# Fitting an antibody to a strand-and-loop site on a Spiroplasmavirus-related protein

How does an antibody hold a surface that mixes acids, bases, hydrophobic side chains and exposed backbone? Polar groups give up water on binding and need partners in return, while a charge that suits one neighbor may repel the next. That was the problem posed by this site on a Spiroplasmavirus-related protein from Spiroplasma.

The target sequence, possibly a single domain: MYNNNKPQHRFNKKNEQFINDEKFLLASKQPQLKTVTSKDGQIRDLCEFWVLHNGEEVQCVVWNDLAQKLNAEFNLESFTAITITYKKNFNDFTGKTRYSVRDFAFTN

The starting antibody Fv: VH: QVQLQQSGAELVRPGTSVKMSCKAAGYFYSRRILGWIKQRPGHGLEWIGDIDLDNGKINYNEKFKVKATLTADTSSVTAYMQLSSLTSEDSAIYYCTRNGVFYINYWGQGTLVTVSA VL: DIVMTQSPSSLAMSVGQKVTLSCKSSQSLLKSKRDGKLVAWYQQKPGQSPKMLVYFNSARISGVPDRFIGSGSGTDFTLTISSVQAEDLADYFCQQYHNNKYTFGAGTKLELK

Backbone model:
């Protein structure tokens, strides 16, 4: 599921298409499950988790039912890696990119 | 994509100071950390320190804490390093780096500093 | 402080041969299962800046050929080049991270013949 409620971006690079089933090492940081209220008052679950892209820590976000599933299944004793289907979201204000994840599978 | 553009070579005299710059272009991920590494012929690579552009925190290698001063301009995404009280031991190539959490992910082209009487 | 010792200091090889570069830490890095794998390997070709080949002990940077194989644990780490190519002529450095400090080995120079 796409999340496109971000502020307007001056440059909107190629984060329209999902990249399928790419494998990343998991960062050691534990996921953070949150409840967020959007501008329209809708309450949504989100889970932040982190992967390593070429050794750099990248924030990933997964929403709603998948947020609960990811938080429950995340286990660094069991898994070293994760395969994700994602798109890149660039924040013009911070200059940072994060991954919006719509599907995942833990692996080694 | 990610680019680190360093200022040009410096020929300086002993006892003086030099200040070099590194402009970062491209996107970052969760952290914006720029660092500096010294390379002399035959001496390998020595980490000097780094600066976090998000909160201004500076980490120094103790060996360089008196020699080097790190600063940054967040709006232009530019890191600076000043080396003081130069000696021949300071003649080296100085690389600007973009640091991951545990690793050095990107390196600038290097700034050659030559300290000569 | 930790010292990273690389061996050999230089090595001459023919194209197609297998090369193993060694890097030894003066202290064990095994504080946890993951902390002991905080080793990276860098390649520096003549006249160029270093570039990372391997991080997290054995993970290859995108685009790095499969012939580059990082491994090891505890104090002993290796970079293996399974079939050396002419473009692999470079200096190779290992690096670890410990107590907020980046520490590099002195390097291994890989030469043809």
């Amino acid at each position: 599921m796409y999340n496109n409620n971000k502020p307007q971006h001056r440059f909107n690079k190629k984060n329209e298409q999902f990249i399928n089933d790419e494998k990343f090492l998991l960062a050691s940081k534990q996921p953070q499950l949150k409840t967020v209220t959007s501008k329209d008052g809708q309450i949504r679950d989100l889970c932040e988790f982190w992967v390593l892209h070429n050794g750099e820590e990248v924030q990933c976000v997964v929403w709603n039912d998948l947020a609960q599933k990811l938080n429950a299944e995340f286990n660094l004793e069991s898994f070293t890696a994760i395969t994700i289907t994602y798109k890149k979201n660039f924040n013009d204000f911070t200059g940072k990119t994060r991954y919006s994840v719509r599907d995942f599978a833990f692996t080694n | 994509q990610v680019q680190l553009q360093q200022s040009g070579a410096e020929l300086v005299r002993p006892g003086t100071s030099v200040k070099m710059s590194c402009k970062a272009a491209g996107y970052f991920y969760s952290r914006r950390i720029l660092g500096w590494i010294k390379q002399r012929p035959g001496h390998g690579l020595e980490w000097i320190g780094d600066i976090d552009l998000d909160n201004g925190k500076i980490n120094y290698n103790e060996k360089f804490k008196v020699k080097a001063t790190l600063t940054a301009d967040t709006s232009s995404v530019t890191a600076y390093m000043q080396l003081s009280s130069l000696t021949s031991e300071d003649s080296a190539i100085y690389y600007c780096t973009r640091n991951g959490v545990f690793y050095i992910n990107y390196w600038g082209q290097g700034t050659l500093v030559t300290v000569s009487a | 402080d930790i010292v990273m010792t690389q061996s050999p200091s230089s090595l001459a090889m023919s194209v197609g041969q297998k090369v193993t570069l060694s890097c030894k830490s003066s202290q064990s890095l095994l504080k946890s299962k993951r902390d002991g794998k905080l080793v990276a390997w860098y390649q520096q070709k003549p006249g160029q800046s270093p570039k990372m080949l391997v991080y997290f002990n054995s993970a290859r940077i995108s685009g790095v050929p499969d012939r580059f194989i990082g491994s090891g644990s505890g104090t002993d780490f290796t970079l293996t080049i399974s079939s050396v190519q002419a473009e692999d002529l470079a200096d190779y450095f290992c690096q670890q991270y410990h107590n907020n400090k980046y520490t590099f080995g002195a390097g291994t120079k890989l030469e043809l013949k």

All structures and binding outcomes here came from computation, not experiment. Antibody residues are marked HC or LC for heavy or light chain, and unmarked residues are the target's. Numbering runs sequentially along each chain, without an antibody scheme. A script chose the edits, and each variant was built on and compared with the current lead.

## 1. HC N105D/LC Y55S/LC I61Y

These three edits together made the modelled interaction much weaker. HC N105, LC Y55 and LC I61 had all touched the target's N54, and HC N105 also lay against E56. The variant had no reliable pose. An acid beside E56 or the loss of the LC Y55 ring could have hurt, but neither could be singled out.

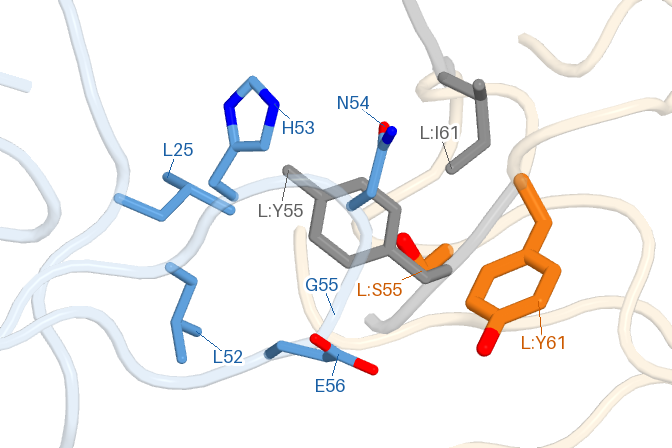
LC Y55S/LC I61Y near target L52, N54 and G55, with old side chains gray, new ones orange and target residues blue. In every panel, a dashed line is a polar contact in that particular model; some don't hold up in repeat predictions, and the text doesn't count them.

## 2. HC S30D

The modelled interaction grew stronger with HC S30D, in CDR-H1. Serine had hydrogen-bonded to the backbone of E57. Aspartate kept the position's main-chain bonds to E57 and K96, and added packing and a hydrogen bond with W50, whose indole NH can donate to a carboxylate. That plausibly outweighed having a like charge near E57. This variant became the current lead.

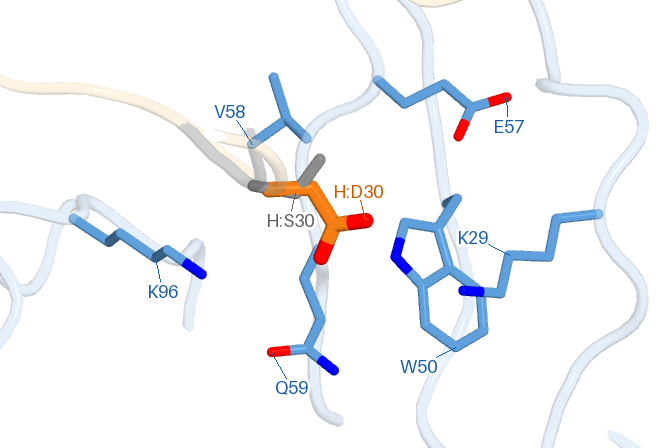
HC S30D with target W50, E57 and K96.

## 3. HC Y27W/HC Y29W/HC D30E

Enlarging three CDR-H1 residues at once sharply weakened the modelled interaction. HC Y27 had rested on F90, HC Y29 among H53, E56, V58, T97 and Y99, and HC D30 against W50. No convincing placement emerged for the variant. The loop may have lacked room for the extra bulk, though no single edit could be blamed.

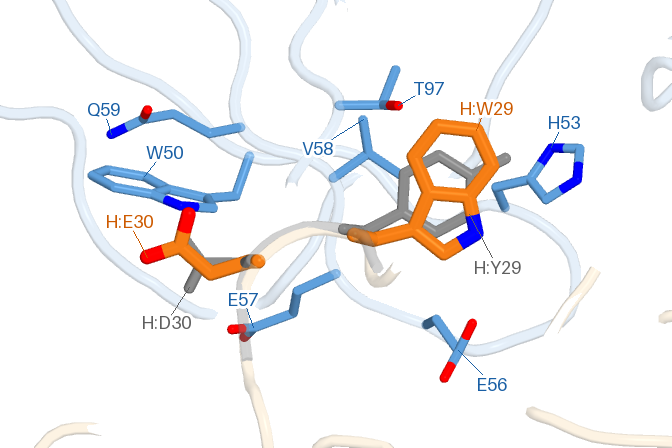
HC Y29W/HC D30E beside target W50, H53, V58 and T97.

## 4. LC R34G

LC R34G, in CDR-L1, left the modelled interaction far weaker. The arginine had hydrogen-bonded to S28 and the backbone of L26 while lying against L76. Glycine offers neither that reach nor those donors, and it loosens a loop. The complex could no longer be modelled with confidence, suggesting that the arginine had been an anchor.

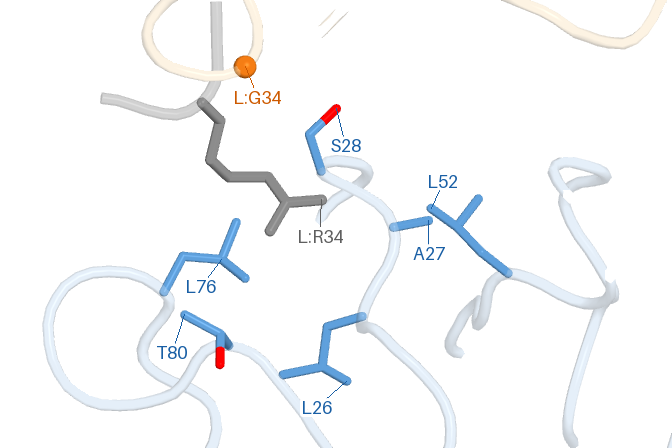
LC R34G with target L26, S28 and L76.

## 5. HC D54Y

A large drop in modelled strength also followed HC D54Y, in CDR-H2. The aspartate had formed a salt bridge with K96. Tyrosine removed the charge and added a bulky ring, and the binding geometry became uncertain. The lysine appeared to favor a compact, acidic partner.

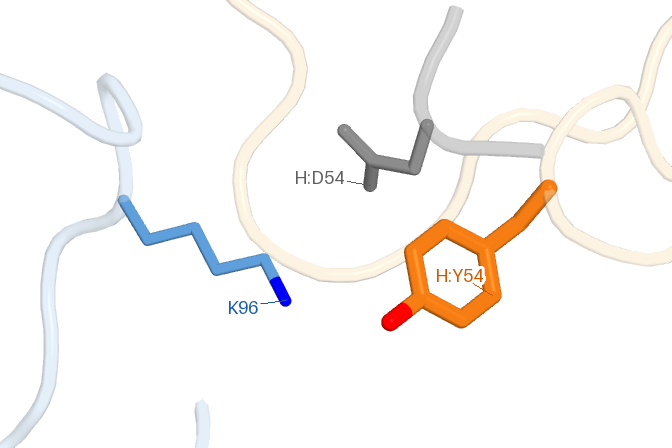
HC D54Y opposite target K96.

## 6. HC G100S/HC V101E/HC F102Y

With these three CDR-H3 edits, the modelled interaction became stronger. HC G100 and HC F102 had only grazed the target, while HC V101 had leaned on E57. Now HC S100 hydrogen-bonded to the backbone of G55, and HC Y102 packed and hydrogen-bonded with S28. HC E101 bonded to E57 through its own backbone, despite their matching charges.

Elsewhere, HC Y106 gained a hydrogen bond to E56, and the close approach of like charges between HC D30 and E57 disappeared. Better polar pairing probably helped, but the credit belonged to the set, and all three edits were carried forward.

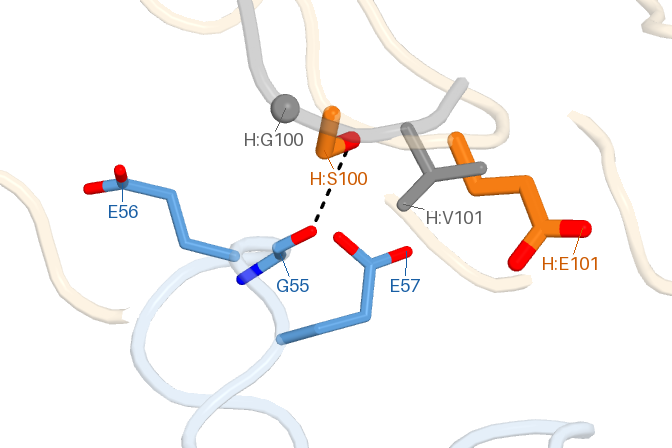
HC G100S/HC V101E along target G55, E56 and E57.

## 7. HC R98P

Placing proline at the base of CDR-H3, HC R98P, made the modelled interaction much weaker. The arginine's salt bridge with E56 was no longer possible, and no dependable pose was found. Proline also restricts the backbone, so lost charge and a distorted loop were both plausible causes.

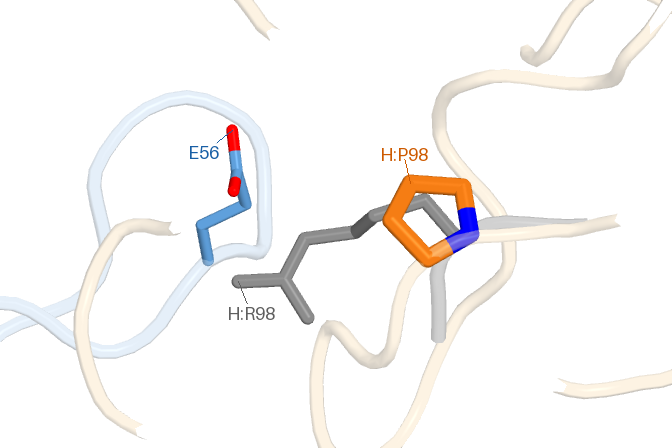
HC R98P near target E56, with the variant laid onto the earlier design's pose.

## 8. LC S62Q

LC S62Q, in CDR-L2, left the modelled interaction about the same. Serine had bonded to N54 through both its side chain and its backbone, whereas glutamine kept only the backbone bond. The hydroxyl therefore seemed to add little. The current lead kept its serine.

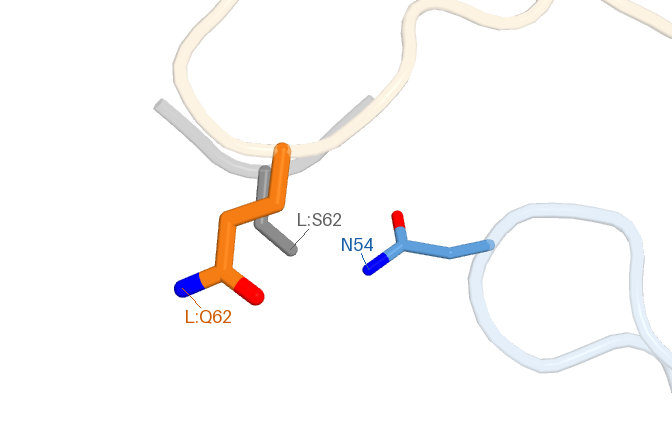
LC S62Q beside target N54.

## 9. LC Y55L

The modelled interaction weakened greatly with the framework edit LC Y55L. Tyrosine had spread across L25, L52, N54 and G55, but leucine reached only N54. HC Y103 also lost its packing on G55, and the hydrogen bonds from HC Y106 to E56 and from the LC S62 side chain to N54 disappeared. Hydrophobicity alone was apparently insufficient: the broad, flat ring seemed to support contacts from both chains.

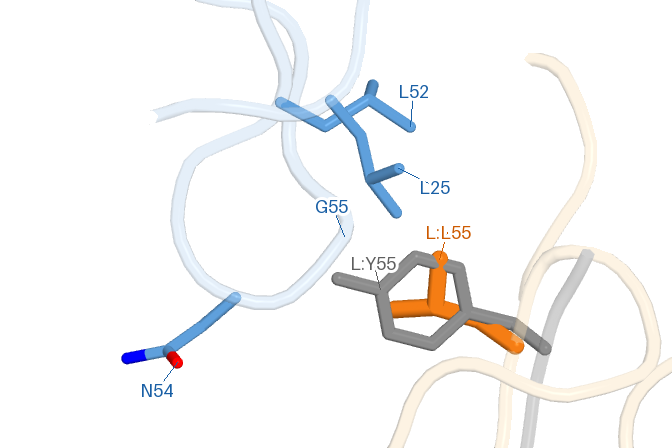
LC Y55L facing target L25, L52, N54 and G55.

## 10. HC N105Y

HC N105Y, in CDR-H3, yielded a far weaker modelled interaction. Asparagine had bonded to the backbone of N54 and rested against E56. Tyrosine touched N54, G55 and E56 and made its own hydrogen bond to N54, while LC Y55 gained a bond to the G55 backbone.

However, HC Y103 left G55, HC D30 lost its bond to K96 and again sat near the charge of E57, and LC S62 lost its side-chain bond to N54. The larger residue seemed to win contacts by displacing others.

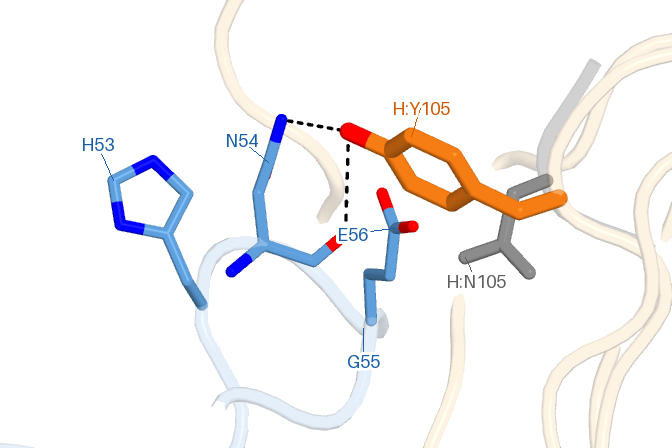
HC N105Y against target N54, G55 and E56.

## 11. HC F28D

Modelled strength fell steeply with HC F28D, in CDR-H1. The phenylalanine had paired its backbone with that of T97. Aspartate lost this pairing and put a negative charge near E56, and neighboring HC Y29 came away from E56. A new bond from HC N105 to the G55 backbone did not compensate. Repulsion may have shifted the loop, or the ring may have been needed to shape it.

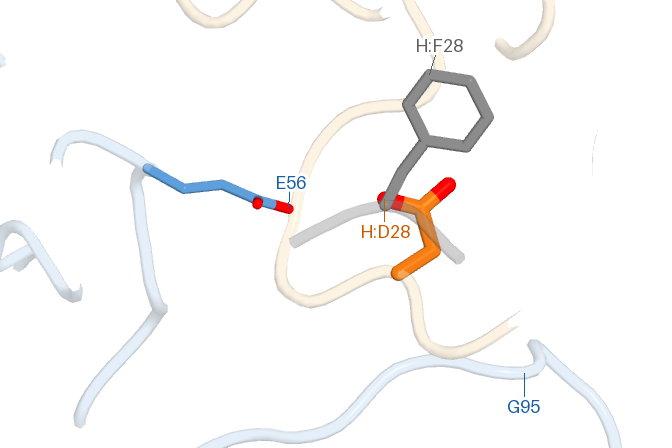
HC F28D with target E56 and G95.

## 12. HC D30S

Restoring the original serine with HC D30S made no appreciable difference to the modelled interaction. The W50 contacts went, as did the HC Y106 bond to E56. In exchange, serine bonded to the E57 backbone, HC R31 formed a salt bridge with E57, and HC S100 packed against E56. Aspartate's earlier advantage thus seemed to depend on its surroundings, which now included the altered CDR-H3. The current lead retained HC D30.

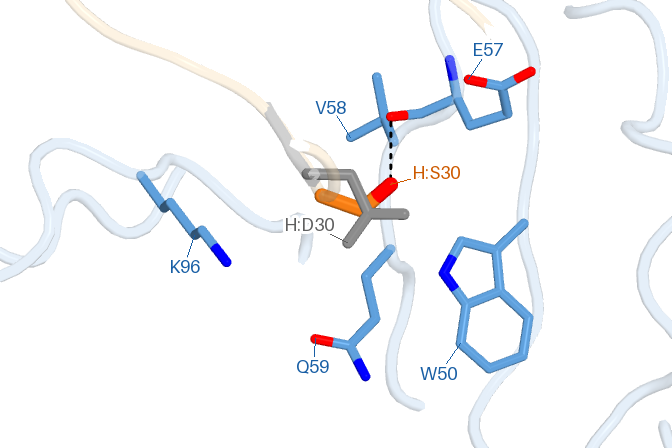
HC D30S near target W50, E57 and K96.

## 13. HC R32Q

The CDR-H1 edit HC R32Q weakened the modelled interaction. Arginine had lain against K96 despite their shared charge, presumably using its long hydrocarbon stem. The shorter glutamine made no lasting contact with the target. Farther away, HC N105 switched its hydrogen bond from the N54 backbone to that of G55, LC S62 lost its side-chain bond to N54, and LC F56 picked up T80, hinting at a wider shift in the fit.

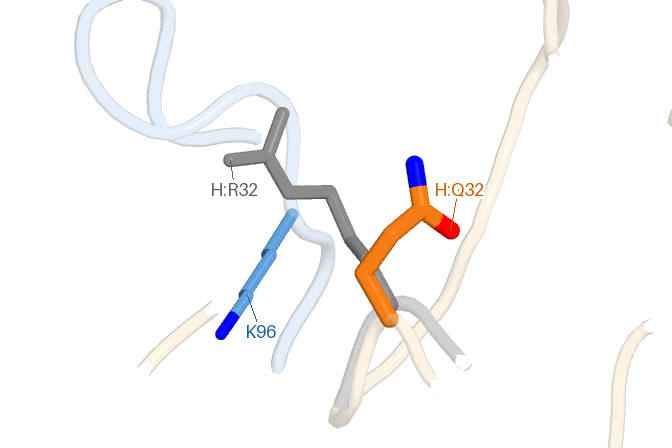
HC R32Q next to target K96.

## 14. HC E101R

Reversing a CDR-H3 charge with HC E101R gave a weaker modelled interaction. Arginine did replace the like-charge pairing with a salt bridge to E57. But the position's backbone bond to E57 was lost, HC Y106 let go of E56, and HC D30 again lay close to the charge of E57. The new bridge apparently did not repay those changes.

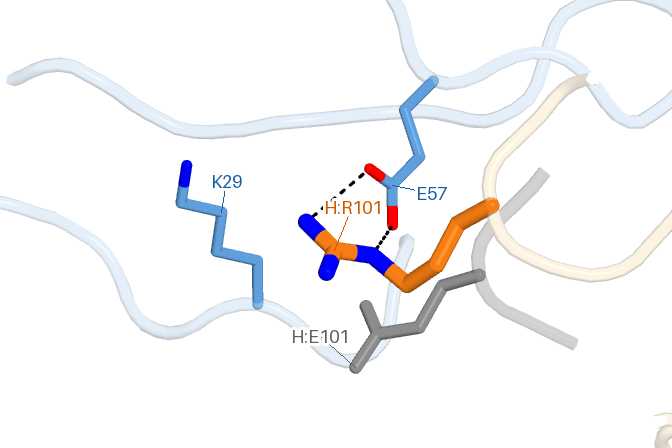
HC E101R with target K29 and E57.

## 15. HC Y29S

The modelled interaction held roughly steady with HC Y29S, in CDR-H1. Tyrosine had touched H53, E56, V58, T97 and Y99. Serine kept only E56 and V58, adding a hydrogen bond to E56. Meanwhile HC Y27 gained packing on G95 and D92 and a hydrogen bond to D92, which may have offset the missing ring. The edit was not kept.

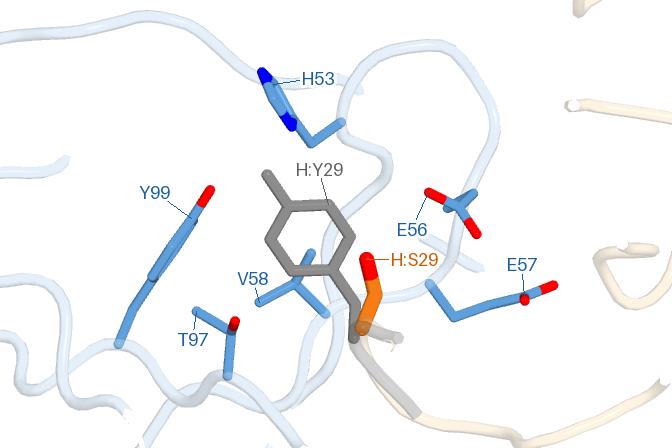
HC Y29S among target H53, E56, V58, T97 and Y99.

## 16. LC I61V

Trimming one carbon from CDR-L2 with LC I61V strengthened the modelled interaction. Isoleucine and valine both rested against N54, and the only other change was the loss of the HC Y106 bond to E56. The contacts did not explain the gain. The variant became the current lead.

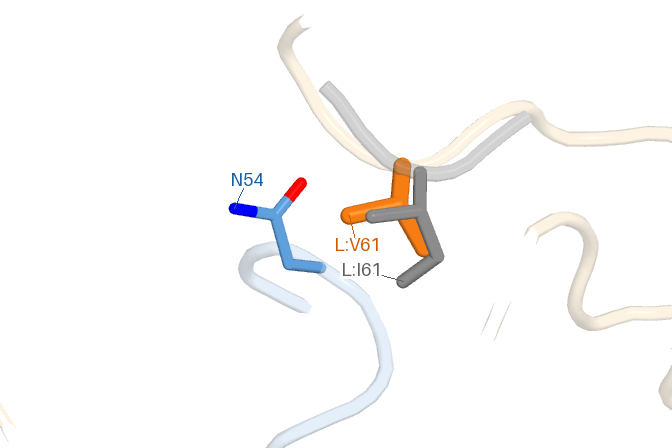
LC I61V against target N54.

## 17. LC S62G

LC S62G neither strengthened nor weakened the modelled interaction noticeably. Glycine lost the side-chain hydrogen bond to N54 but preserved the backbone bond, just as glutamine had. Together, these variants suggested that the main chain did the useful work here. Serine stayed in the current lead.

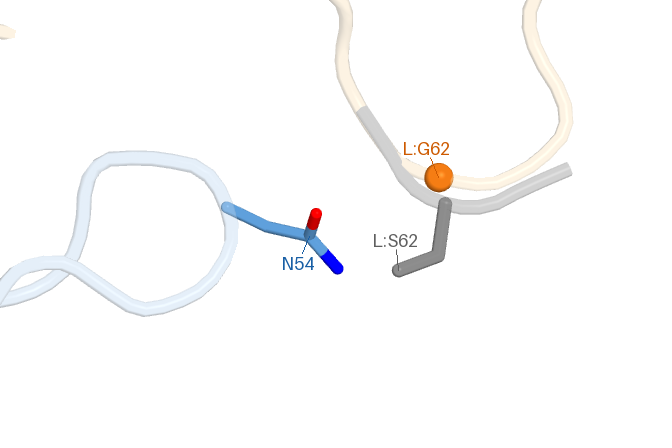
LC S62G beside target N54.

## 18. HC S100K

Much weaker modelled interaction resulted from HC S100K, in CDR-H3. Serine had sat against E56 and bonded to the backbone of G55. With lysine, the antibody had no trustworthy placement. Although the acids E56 and E57 were nearby, a position that had accommodated glycine and serine probably had too little room for a long, charged chain.

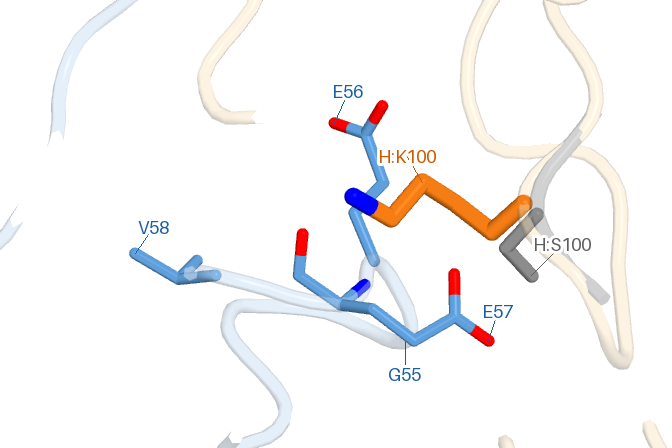
HC S100K near target G55, E56 and E57, with the variant laid onto the earlier design's pose.

## What the predictions favored

The best design was variant 16, carrying HC S30D/HC G100S/HC V101E/HC F102Y/LC I61V. Its modelled interaction was far stronger than the starting antibody's, and its interface was predicted with confidence. In that model, HC D30 also formed a salt bridge with K29.

The final sequence: VH: QVQLQQSGAELVRPGTSVKMSCKAAGYFYDRRILGWIKQRPGHGLEWIGDIDLDNGKINYNEKFKVKATLTADTSSVTAYMQLSSLTSEDSAIYYCTRNSEYYINYWGQGTLVTVSA VL: DIVMTQSPSSLAMSVGQKVTLSCKSSQSLLKSKRDGKLVAWYQQKPGQSPKMLVYFNSARVSGVPDRFIGSGSGTDFTLTISSVQAEDLADYFCQQYHNNKYTFGAGTKLELK

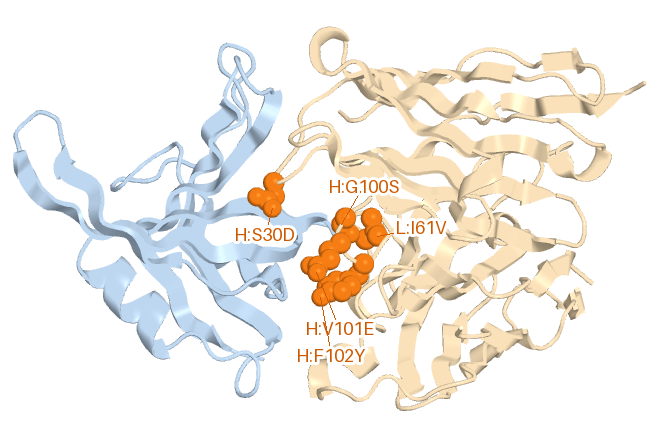
The whole final complex, with the target pale blue, the binder pale orange and side chains that differ from the start as orange spheres.

The predictions favored a binder that gripped the target's N54 to E57 stretch and was braced on either side. Target E56 suited the positive charge of HC R98, while K96 suited the acid HC D54 and the long side chain of HC R32. The patch around L25 and L52 called for a broad aromatic at LC Y55, and L26 and S28 for a far-reaching hydrogen-bond donor at LC R34.

Compact polar residues at HC S100 and HC N105 matched the exposed backbone of G55 and N54, and HC F28 preserved main-chain pairing with G95 and T97. Valine was preferred to isoleucine at LC 61. HC 29 and LC 62 were more forgiving, and HC 30 ultimately accepted either serine or aspartate.

The predictions argued against bulk at HC 100 or HC 105, an acid at HC 28, proline at HC 98, and removing the anchoring charges or the LC Y55 ring. They also argued against choosing by charge alone: at HC 101, a glutamate that kept its backbone bond to E57 was favored over an arginine that made a salt bridge.